# Nanobody mutations at the CspA interface

The target is the bacterial cold shock-like protein CspA.

Target sequence: MATGTVKWFNDVKGFGFITPDDGSDDLFAHFSEIQAKGFKSLQENQRVSFDVKRGPKGKQAANIQPL

Starting nanobody binder, numbered sequentially rather than by an antibody scheme: QLQLVESGGGLVQAGGSMRLSCAASGTISADYYGWHRQAPGKQRELVARIAGGSTWYDDSVKGRFTISRDNTKNTVYLQMNSLKVEDTAVYYCAAYTYRIKPGRFKDKDYWGQGTQVTVSS

Computed backbone of the complex, before any changes:
């Protein structure tokens, strides 16, 4: 489990990027990986926890939860 | 490489129901889908989107509209119940693809030509 800050999120397209706290490169975040109940979106500067997953589309955030 | 054709629009009385269909065809598969609408004089707005088992709905349609996908037909649906006059718009199906590589992110969207939905009182 890692932590970071949402850099930006496009509500219309349902994706954005997270800046990890550990200084690694910005990480793609898709709405289908957001674990918030009821609403699957993120806000700029929102604090989140996440896992790093390597899937067929490449490296992205998974199991994204608000902190 | 990905074409979207909407169908199912038309005229319906307030309180009625209508199901829109979006048939996808081409040489690539979309990663996820959305329905958008544009009412006269307004900006196009996202109504619903679906990726695998995950769905999202705008608050104005939550509880009334349902987005679904039939993988066997490459078709996305929007079931619209309890229609209101303010639901009158051109409805657009959208499909999205994306690729993620180190330092490189690319996305592309595909749109149908739209289908008119008119809700009369």

All structures and effects on binding described here are computed, not measured.

## CDR2, CDR3 and the target's aromatic face

Round 1 makes I50->V and F105->V in the binder. I50, in CDR2, grazes target F31, while F105, in CDR3, rests on target F15, F17 and F28. Can I order this pair without worrying about losing binding?

Result: Yes, binding is predicted to improve, and this variant becomes the parent sequence, on which further mutations are built. Both valines keep the old contacts. Binder D107 gains packing on target K13, while binder I100 loses a backbone hydrogen bond to target K57. A compact side chain may fit the three phenylalanines better, but neither mutation is tested alone.

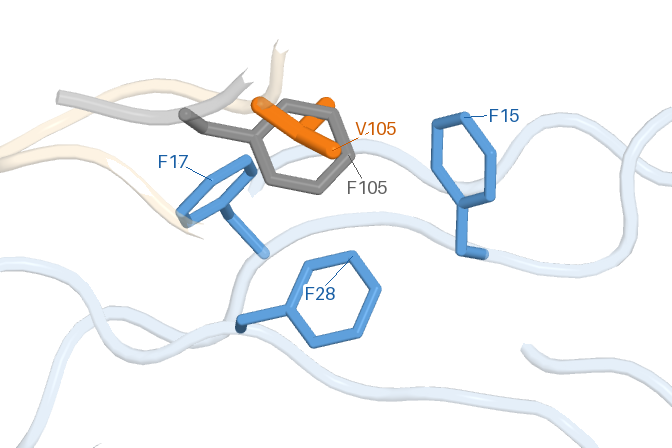
F105->V beside target F15, F17 and F28, with the old side chain gray, the new one orange and target residues blue. Each close-up shows one of several predicted models, with close polar atoms joined by dashes; some don't hold up in repeat predictions, and the text doesn't count them.

Round 2 makes R49->W and T55->Y in CDR2. R49 hydrogen-bonds to the backbone of target D11 and lies against target F31; T55 has no consistent contact. Does the nanobody now bind more or less avidly?

Result: Far less avidly, the prediction suggests, and the parent sequence stays. No reliable bound structure emerges. Losing arginine's hydrogen bond or adding two bulky rings could be responsible.

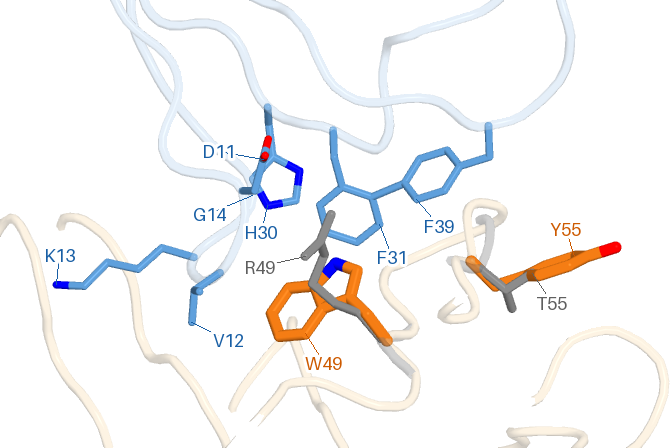
R49->W and T55->Y laid onto the parent's pose, near target D11, F31 and F39.

Round 3 makes Y96->D and G103->S in CDR3, where the old residues brush target V12 and F17, respectively. How do these mutations alter the interaction?

Result: The predicted interaction is greatly diminished, with no dependable placement of the binder, and both are dropped. Such faint contacts do not explain the loss; the loop's shape may be disturbed.

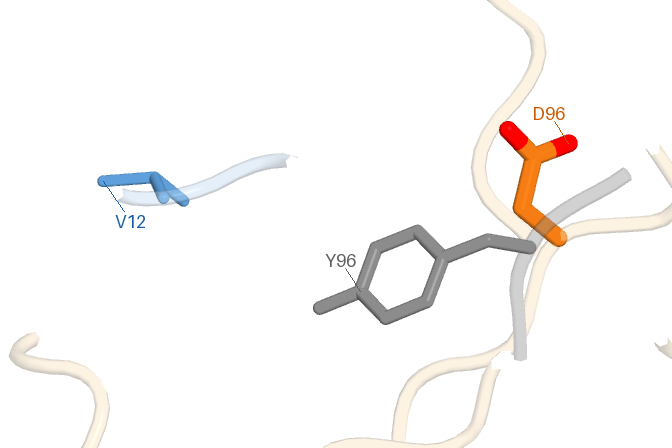
Y96->D laid onto the parent's pose, beside target V12.

## Around target F28, H30 and K57

Round 4 makes Y32->I in CDR1. Y32 sits against target K13, H30 and F31 and hydrogen-bonds to the K13 backbone. Can I order this mutation without risking binding?

Result: No, predicted binding drops, so Y32 stays. The bound arrangement is uncertain. Isoleucine is hydrophobic, but it lacks the ring and hydroxyl that probably let tyrosine pack and hydrogen-bond at once.

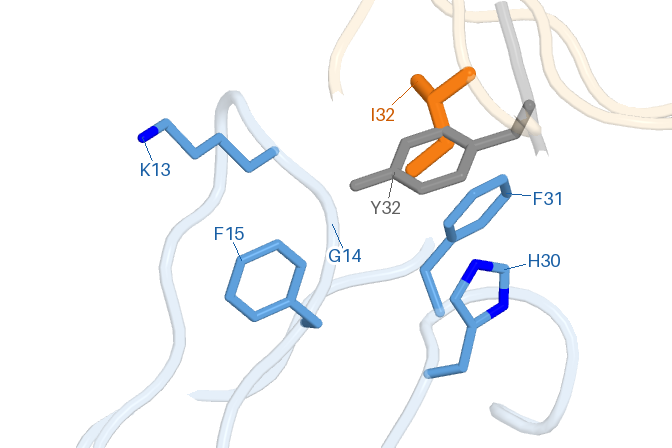
Y32->I with target K13, H30 and F31.

Round 5 makes I100->V in CDR3, where isoleucine touches target F28, K57 and Q60. Is the target bound more or less avidly?

Result: Apparently neither; computed binding looks unchanged, and I100 is kept. Valine contacts target F28, K57 and G58 and restores the backbone hydrogen bond with K57, while binder D107 loses its packing on target K13. These small shifts may cancel.

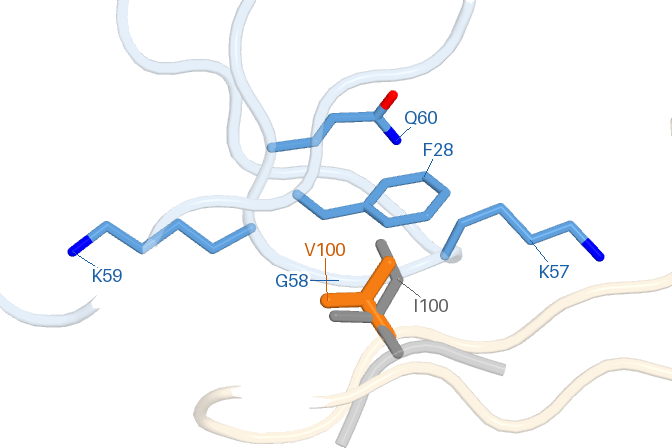
I100->V with target F28 and K57 through Q60.

Round 6 makes S54->G and I100->L. S54, in CDR2, touches target S32 and hydrogen-bonds to its backbone; I100 meets target F28, K57 and Q60. What does the pair do to the interaction?

Result: It leaves the modelled interaction essentially unaltered and is not carried forward. G54 only skims target F31 and S32, L100 retains target F28 and K57, and binder D31 gains packing on K57. The serine's hydrogen bond seems dispensable in this combination.

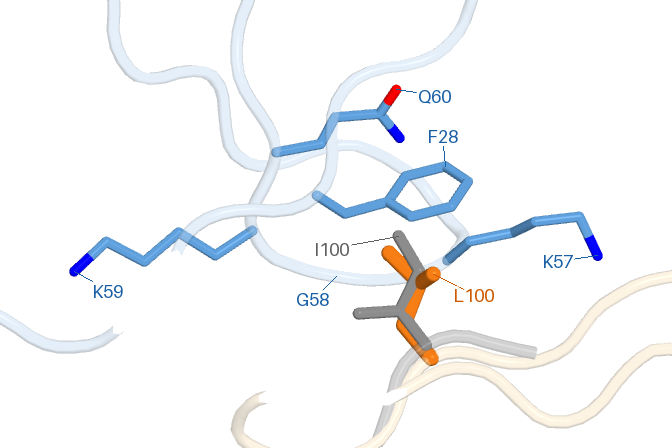
I100->L with target F28, K57 and Q60.

Round 7 makes D31->E in CDR1 and Y98->M in CDR3. D31 forms a salt bridge with target K57. Y98 lies against target F28, H30 and K57, and its backbone hydrogen-bonds to K57. Can I order both and expect to keep binding?

Result: No, binding is predicted to fall sharply, and the parent sequence stands. The complex cannot be modelled with confidence. Methionine may be a poor substitute for a flat ring, though the longer glutamate could also misalign the salt bridge.

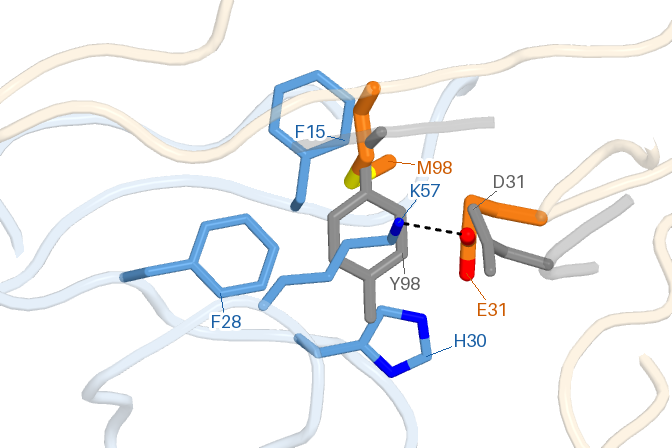
Y98->M and D31->E with target F15, F28, H30 and K57.

Round 8 makes Y32->W and V105->A. Y32 contacts target K13, H30 and F31, and V105 covers target F15, F17 and F28. Does this variant bind more or less avidly?

Result: Less avidly, by prediction, and it is set aside without a trustworthy pose. Tryptophan may be too large for the tyrosine's site, or alanine too small to cover the phenylalanines.

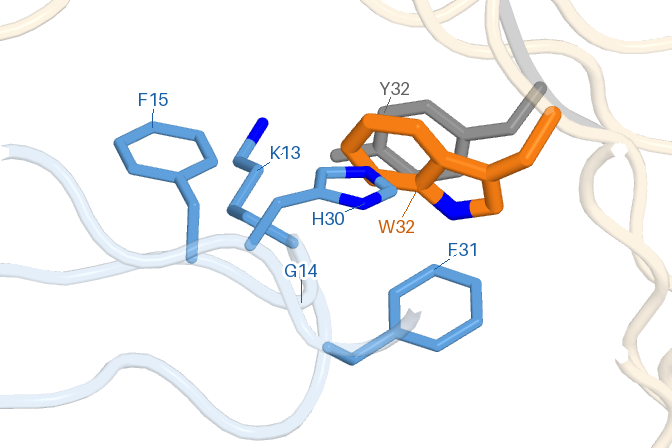
Y32->W with target K13, H30 and F31.

Round 9 makes S54->L and V105->D. S54 hydrogen-bonds to target S32, while V105 sits on target F15, F17 and F28. How does the interaction change?

Result: The computed interaction is severely diminished, and neither mutation is kept. No clear binding geometry emerges. Burying a carboxylate among phenylalanines is probably costly, although leucine also removes the serine's hydroxyl.

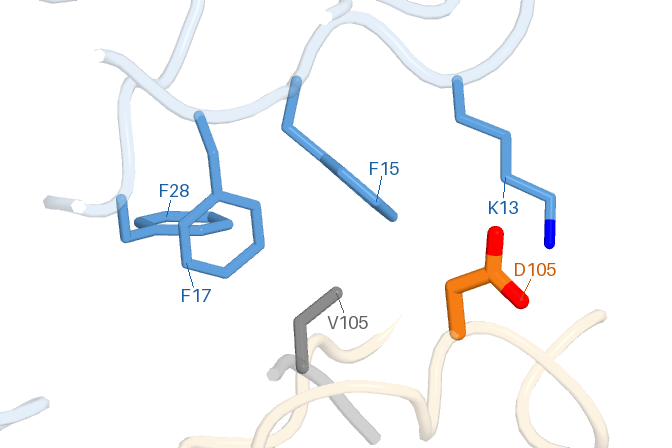
V105->D laid onto the parent's pose, with target K13, F15, F17 and F28.

## Target F31, the F39 loop and neighboring contacts

Round 10 makes W56->N in CDR2 and Y96->I in CDR3. W56 leans on target F39, and Y96 grazes target V12. Can I order these without giving up binding?

Result: Yes, binding is expected to hold steady, though the parent sequence is retained. N56 contacts target F31, F39 and K40 and hydrogen-bonds to the K40 backbone. I96 reaches target K13, and binder L46 and R49 reach target F39. However, binder Y32 stops packing on target K13 and H30, and its hydrogen bond moves to the backbone of target V12. Gains and losses may balance.

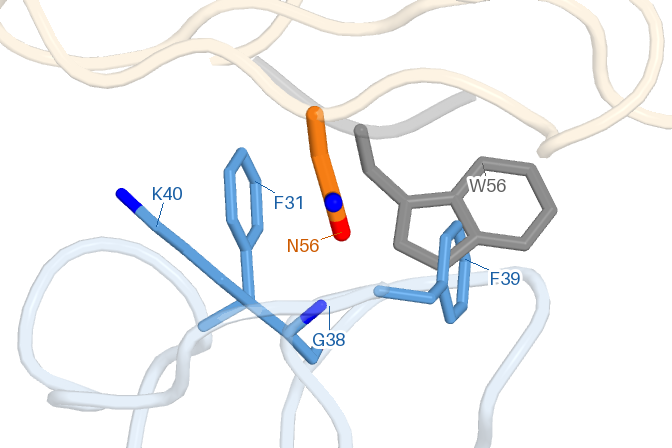
W56->N with target F31, F39 and K40.

Round 11 makes Y32->E and R104->Y. Y32 packs against target K13, H30 and F31, while R104, in CDR3, brushes target F17. Is binding more or less avid afterward?

Result: Much less avid, according to the prediction, so both are discarded. The binder's placement is unresolved. Losing the ring at position 32 is a plausible cause, given round 4, but the second mutation may contribute.

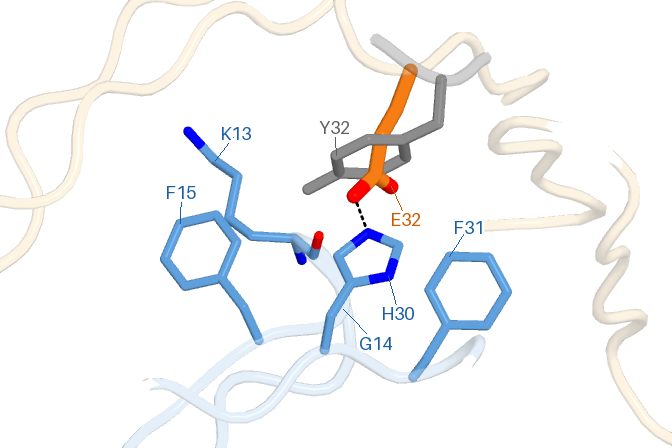
Y32->E with target K13, H30 and F31.

Round 12 makes T55->I and Y98->R. T55 has no lasting target contact, whereas Y98 spans target F28, H30 and K57. How do these substitutions affect the interaction?

Result: The predicted interaction is greatly diminished, with no convincing complex, and the parent sequence stays. Arginine would put a positive charge beside target K57 in place of an aromatic ring, though its effect cannot be separated from that of I55.

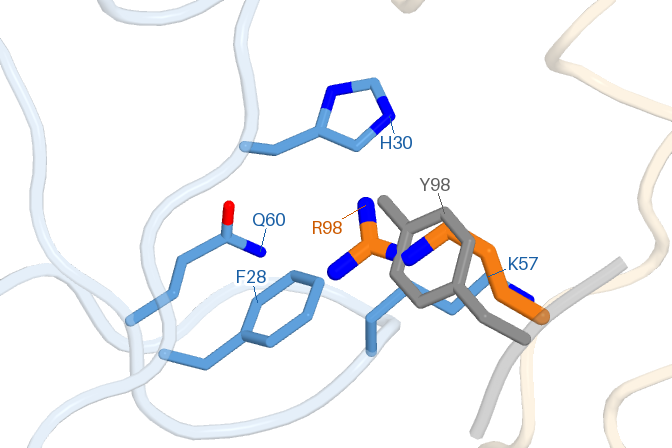
Y98->R laid onto the parent's pose, with target F28, H30, K57 and Q60.

Round 13 makes W56->D, replacing the tryptophan that rests on target F39. Can I order it without worrying about losing binding?

Result: Yes, predicted binding improves greatly, and D56 enters the parent sequence. Aspartate contacts target F31, F39 and K40 and hydrogen-bonds to the K40 backbone. Binder L46 and R49 gain packing on target F39, as does binder D31 on target K57. Removing the bulky ring may let the surfaces settle together. Asparagine makes the same contacts without a net gain in round 10, so negative charge near K40 may matter, although Y96->I clouds that comparison.

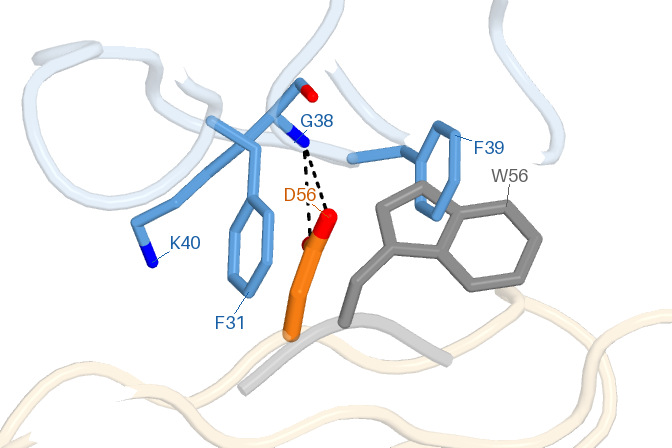
W56->D with target F31, G38, F39 and K40.

## The CDR2 surface and the CDR3 tip

Round 14 makes V50->I, restoring the starting residue, and R104->W. The old side chains lightly touch target F31 and F17, respectively. Does the binder hold the target more or less avidly?

Result: Apparently neither; modelled binding is about the same, and the pair is not adopted. Both new residues make the same glancing contacts, which may explain the tolerance.

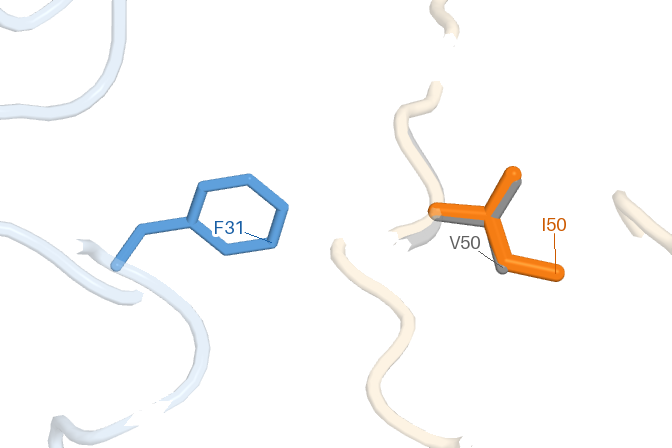
V50->I beside target F31.

Round 15 makes I100->L and R104->Y. I100 now lies against target F28 and K57, and R104 skims target F17. How is the interaction altered?

Result: The predicted interaction is essentially unaltered, and the parent sequence stays. Leucine keeps both contacts and adds target G58, while tyrosine still only skims F17. Position 100 seems to accept several aliphatic shapes. The tolerance of Y104 here also points toward Y32->E as the problem in round 11.

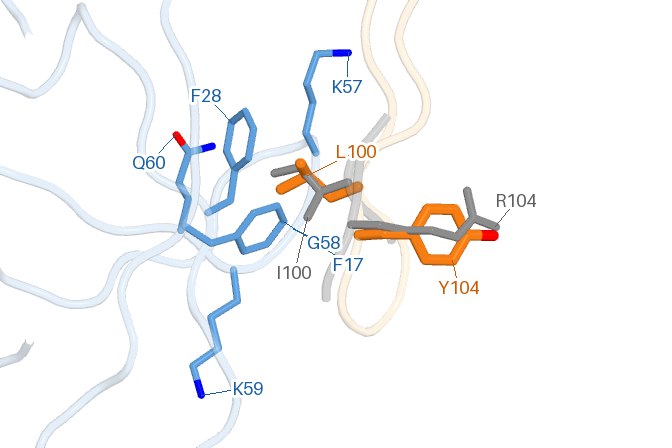
I100->L and R104->Y with target F17, F28, K57 and G58.

Round 16 makes A51->V in CDR2 and Y98->K. A51 sits against target F31, and Y98 against target F28, H30 and K57. Can I order this pair with no cost to binding?

Result: No, computed binding drops steeply, and neither is retained. No reliable pose is found. Lysine may be repelled by target K57, and valine may crowd F31. All three variants lacking Y98 fare far worse, although each carries a second mutation.

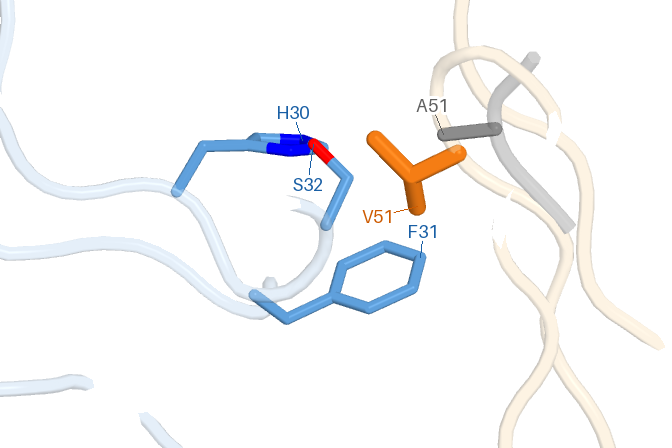
A51->V laid onto the parent's pose, with target H30, F31 and S32.

Round 17 makes R49->V. Arginine now hydrogen-bonds to the backbones of target D11 and K40 and packs against target F31 and F39. Does the mutant bind more or less avidly?

Result: Far less avidly, it is predicted, so R49 stays. The bound structure is uncertain, but this single mutation isolates the position. Valine has neither arginine's reach nor its side-chain hydrogen-bond donors, and probably cannot bridge the two target loops.

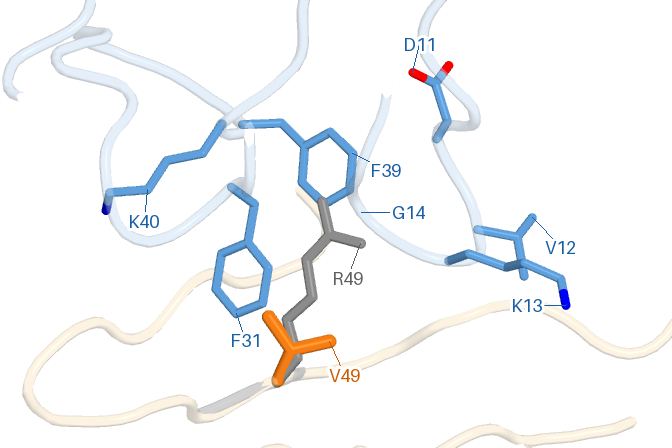
R49->V laid onto the parent's pose, with target D11, F31, F39 and K40.

Round 18 makes S54->R, where serine rests against target S32. What happens to the interaction?

Result: The modelled interaction is diminished, and S54 is kept. Arginine still touches S32 and adds a hydrogen bond to its backbone, so the contacts do not explain the decline. Confining a long, charged side chain may cost more than the bond returns.

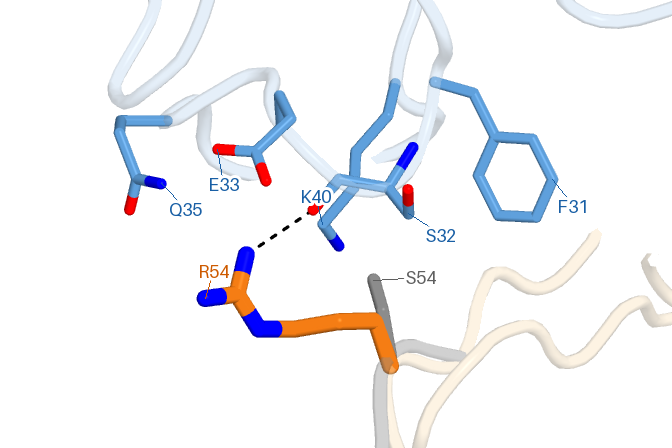
S54->R with target F31, S32, E33, Q35 and K40.

Round 19 makes K101->G and R104->W in CDR3. Both old residues only graze target F17. Can I order them without sacrificing binding?

Result: Yes, binding is predicted to improve, and both join the parent sequence. The new residues still just brush F17, but binder P102 now packs against target D25, and binder G103 forms a backbone-to-backbone hydrogen bond with target D26. Glycine may let the loop bend toward them. That would fit the neutral result of the pair containing R104->W in round 14, but K101->G is never tested alone.

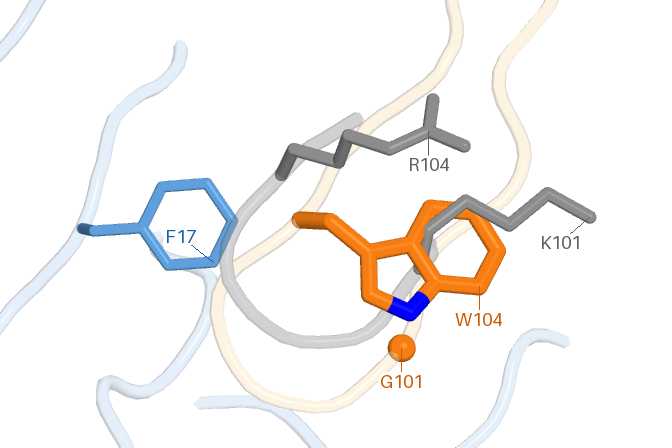
K101->G and R104->W beside target F17.

## The whole interface

The round 19 variant is the best overall, with predicted binding far better than that of the starting design. It carries I50->V, W56->D, K101->G, R104->W and F105->V.

Final sequence: QLQLVESGGGLVQAGGSMRLSCAASGTISADYYGWHRQAPGKQRELVARVAGGSTDYDDSVKGRFTISRDNTKNTVYLQMNSLKVEDTAVYYCAAYTYRIGPGWVKDKDYWGQGTQVTVSS

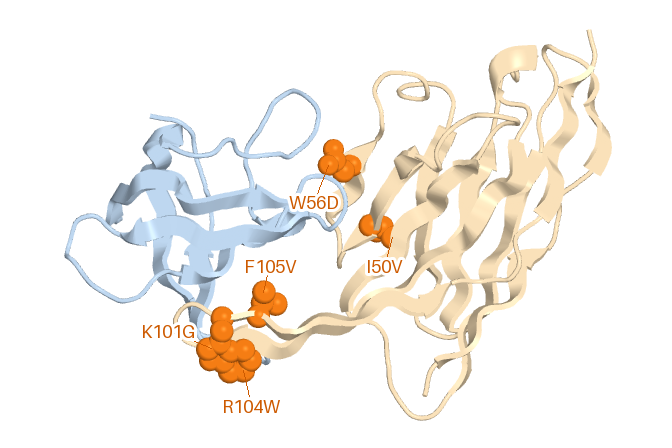
The final complex, with the target pale blue, the binder pale orange and side chains that differ from the start as orange spheres.

The predictions favor a binder that covers CspA's aromatic face and hydrogen-bonds to the backbone of the surrounding loops. On that face, they favor binder Y32 against target H30 and F31, binder Y98 against target F28, H30 and K57, and a compact hydrophobic residue such as valine at 105 over target F15, F17 and F28. Isoleucine, leucine and valine all appear acceptable at 100. Binder D31 and D107 supply salt bridges to target K57 and K13.

Around the loops, the predictions favor a long arginine at binder position 49, linking target D11 and K40, and a short, acidic aspartate at 56 beside target F39 and K40. The best design also keeps small residues at 51 and 54 and pairs G101 with W104, while positions 50 and 104 appear comparatively tolerant.

The clearest things to avoid, each predicted from a single mutation, are valine at 49, isoleucine at 32, arginine at 54 and tryptophan at 56. Paired mutations add less certain warnings against replacing Y98 or placing an acidic side chain at 32, 96 or 105.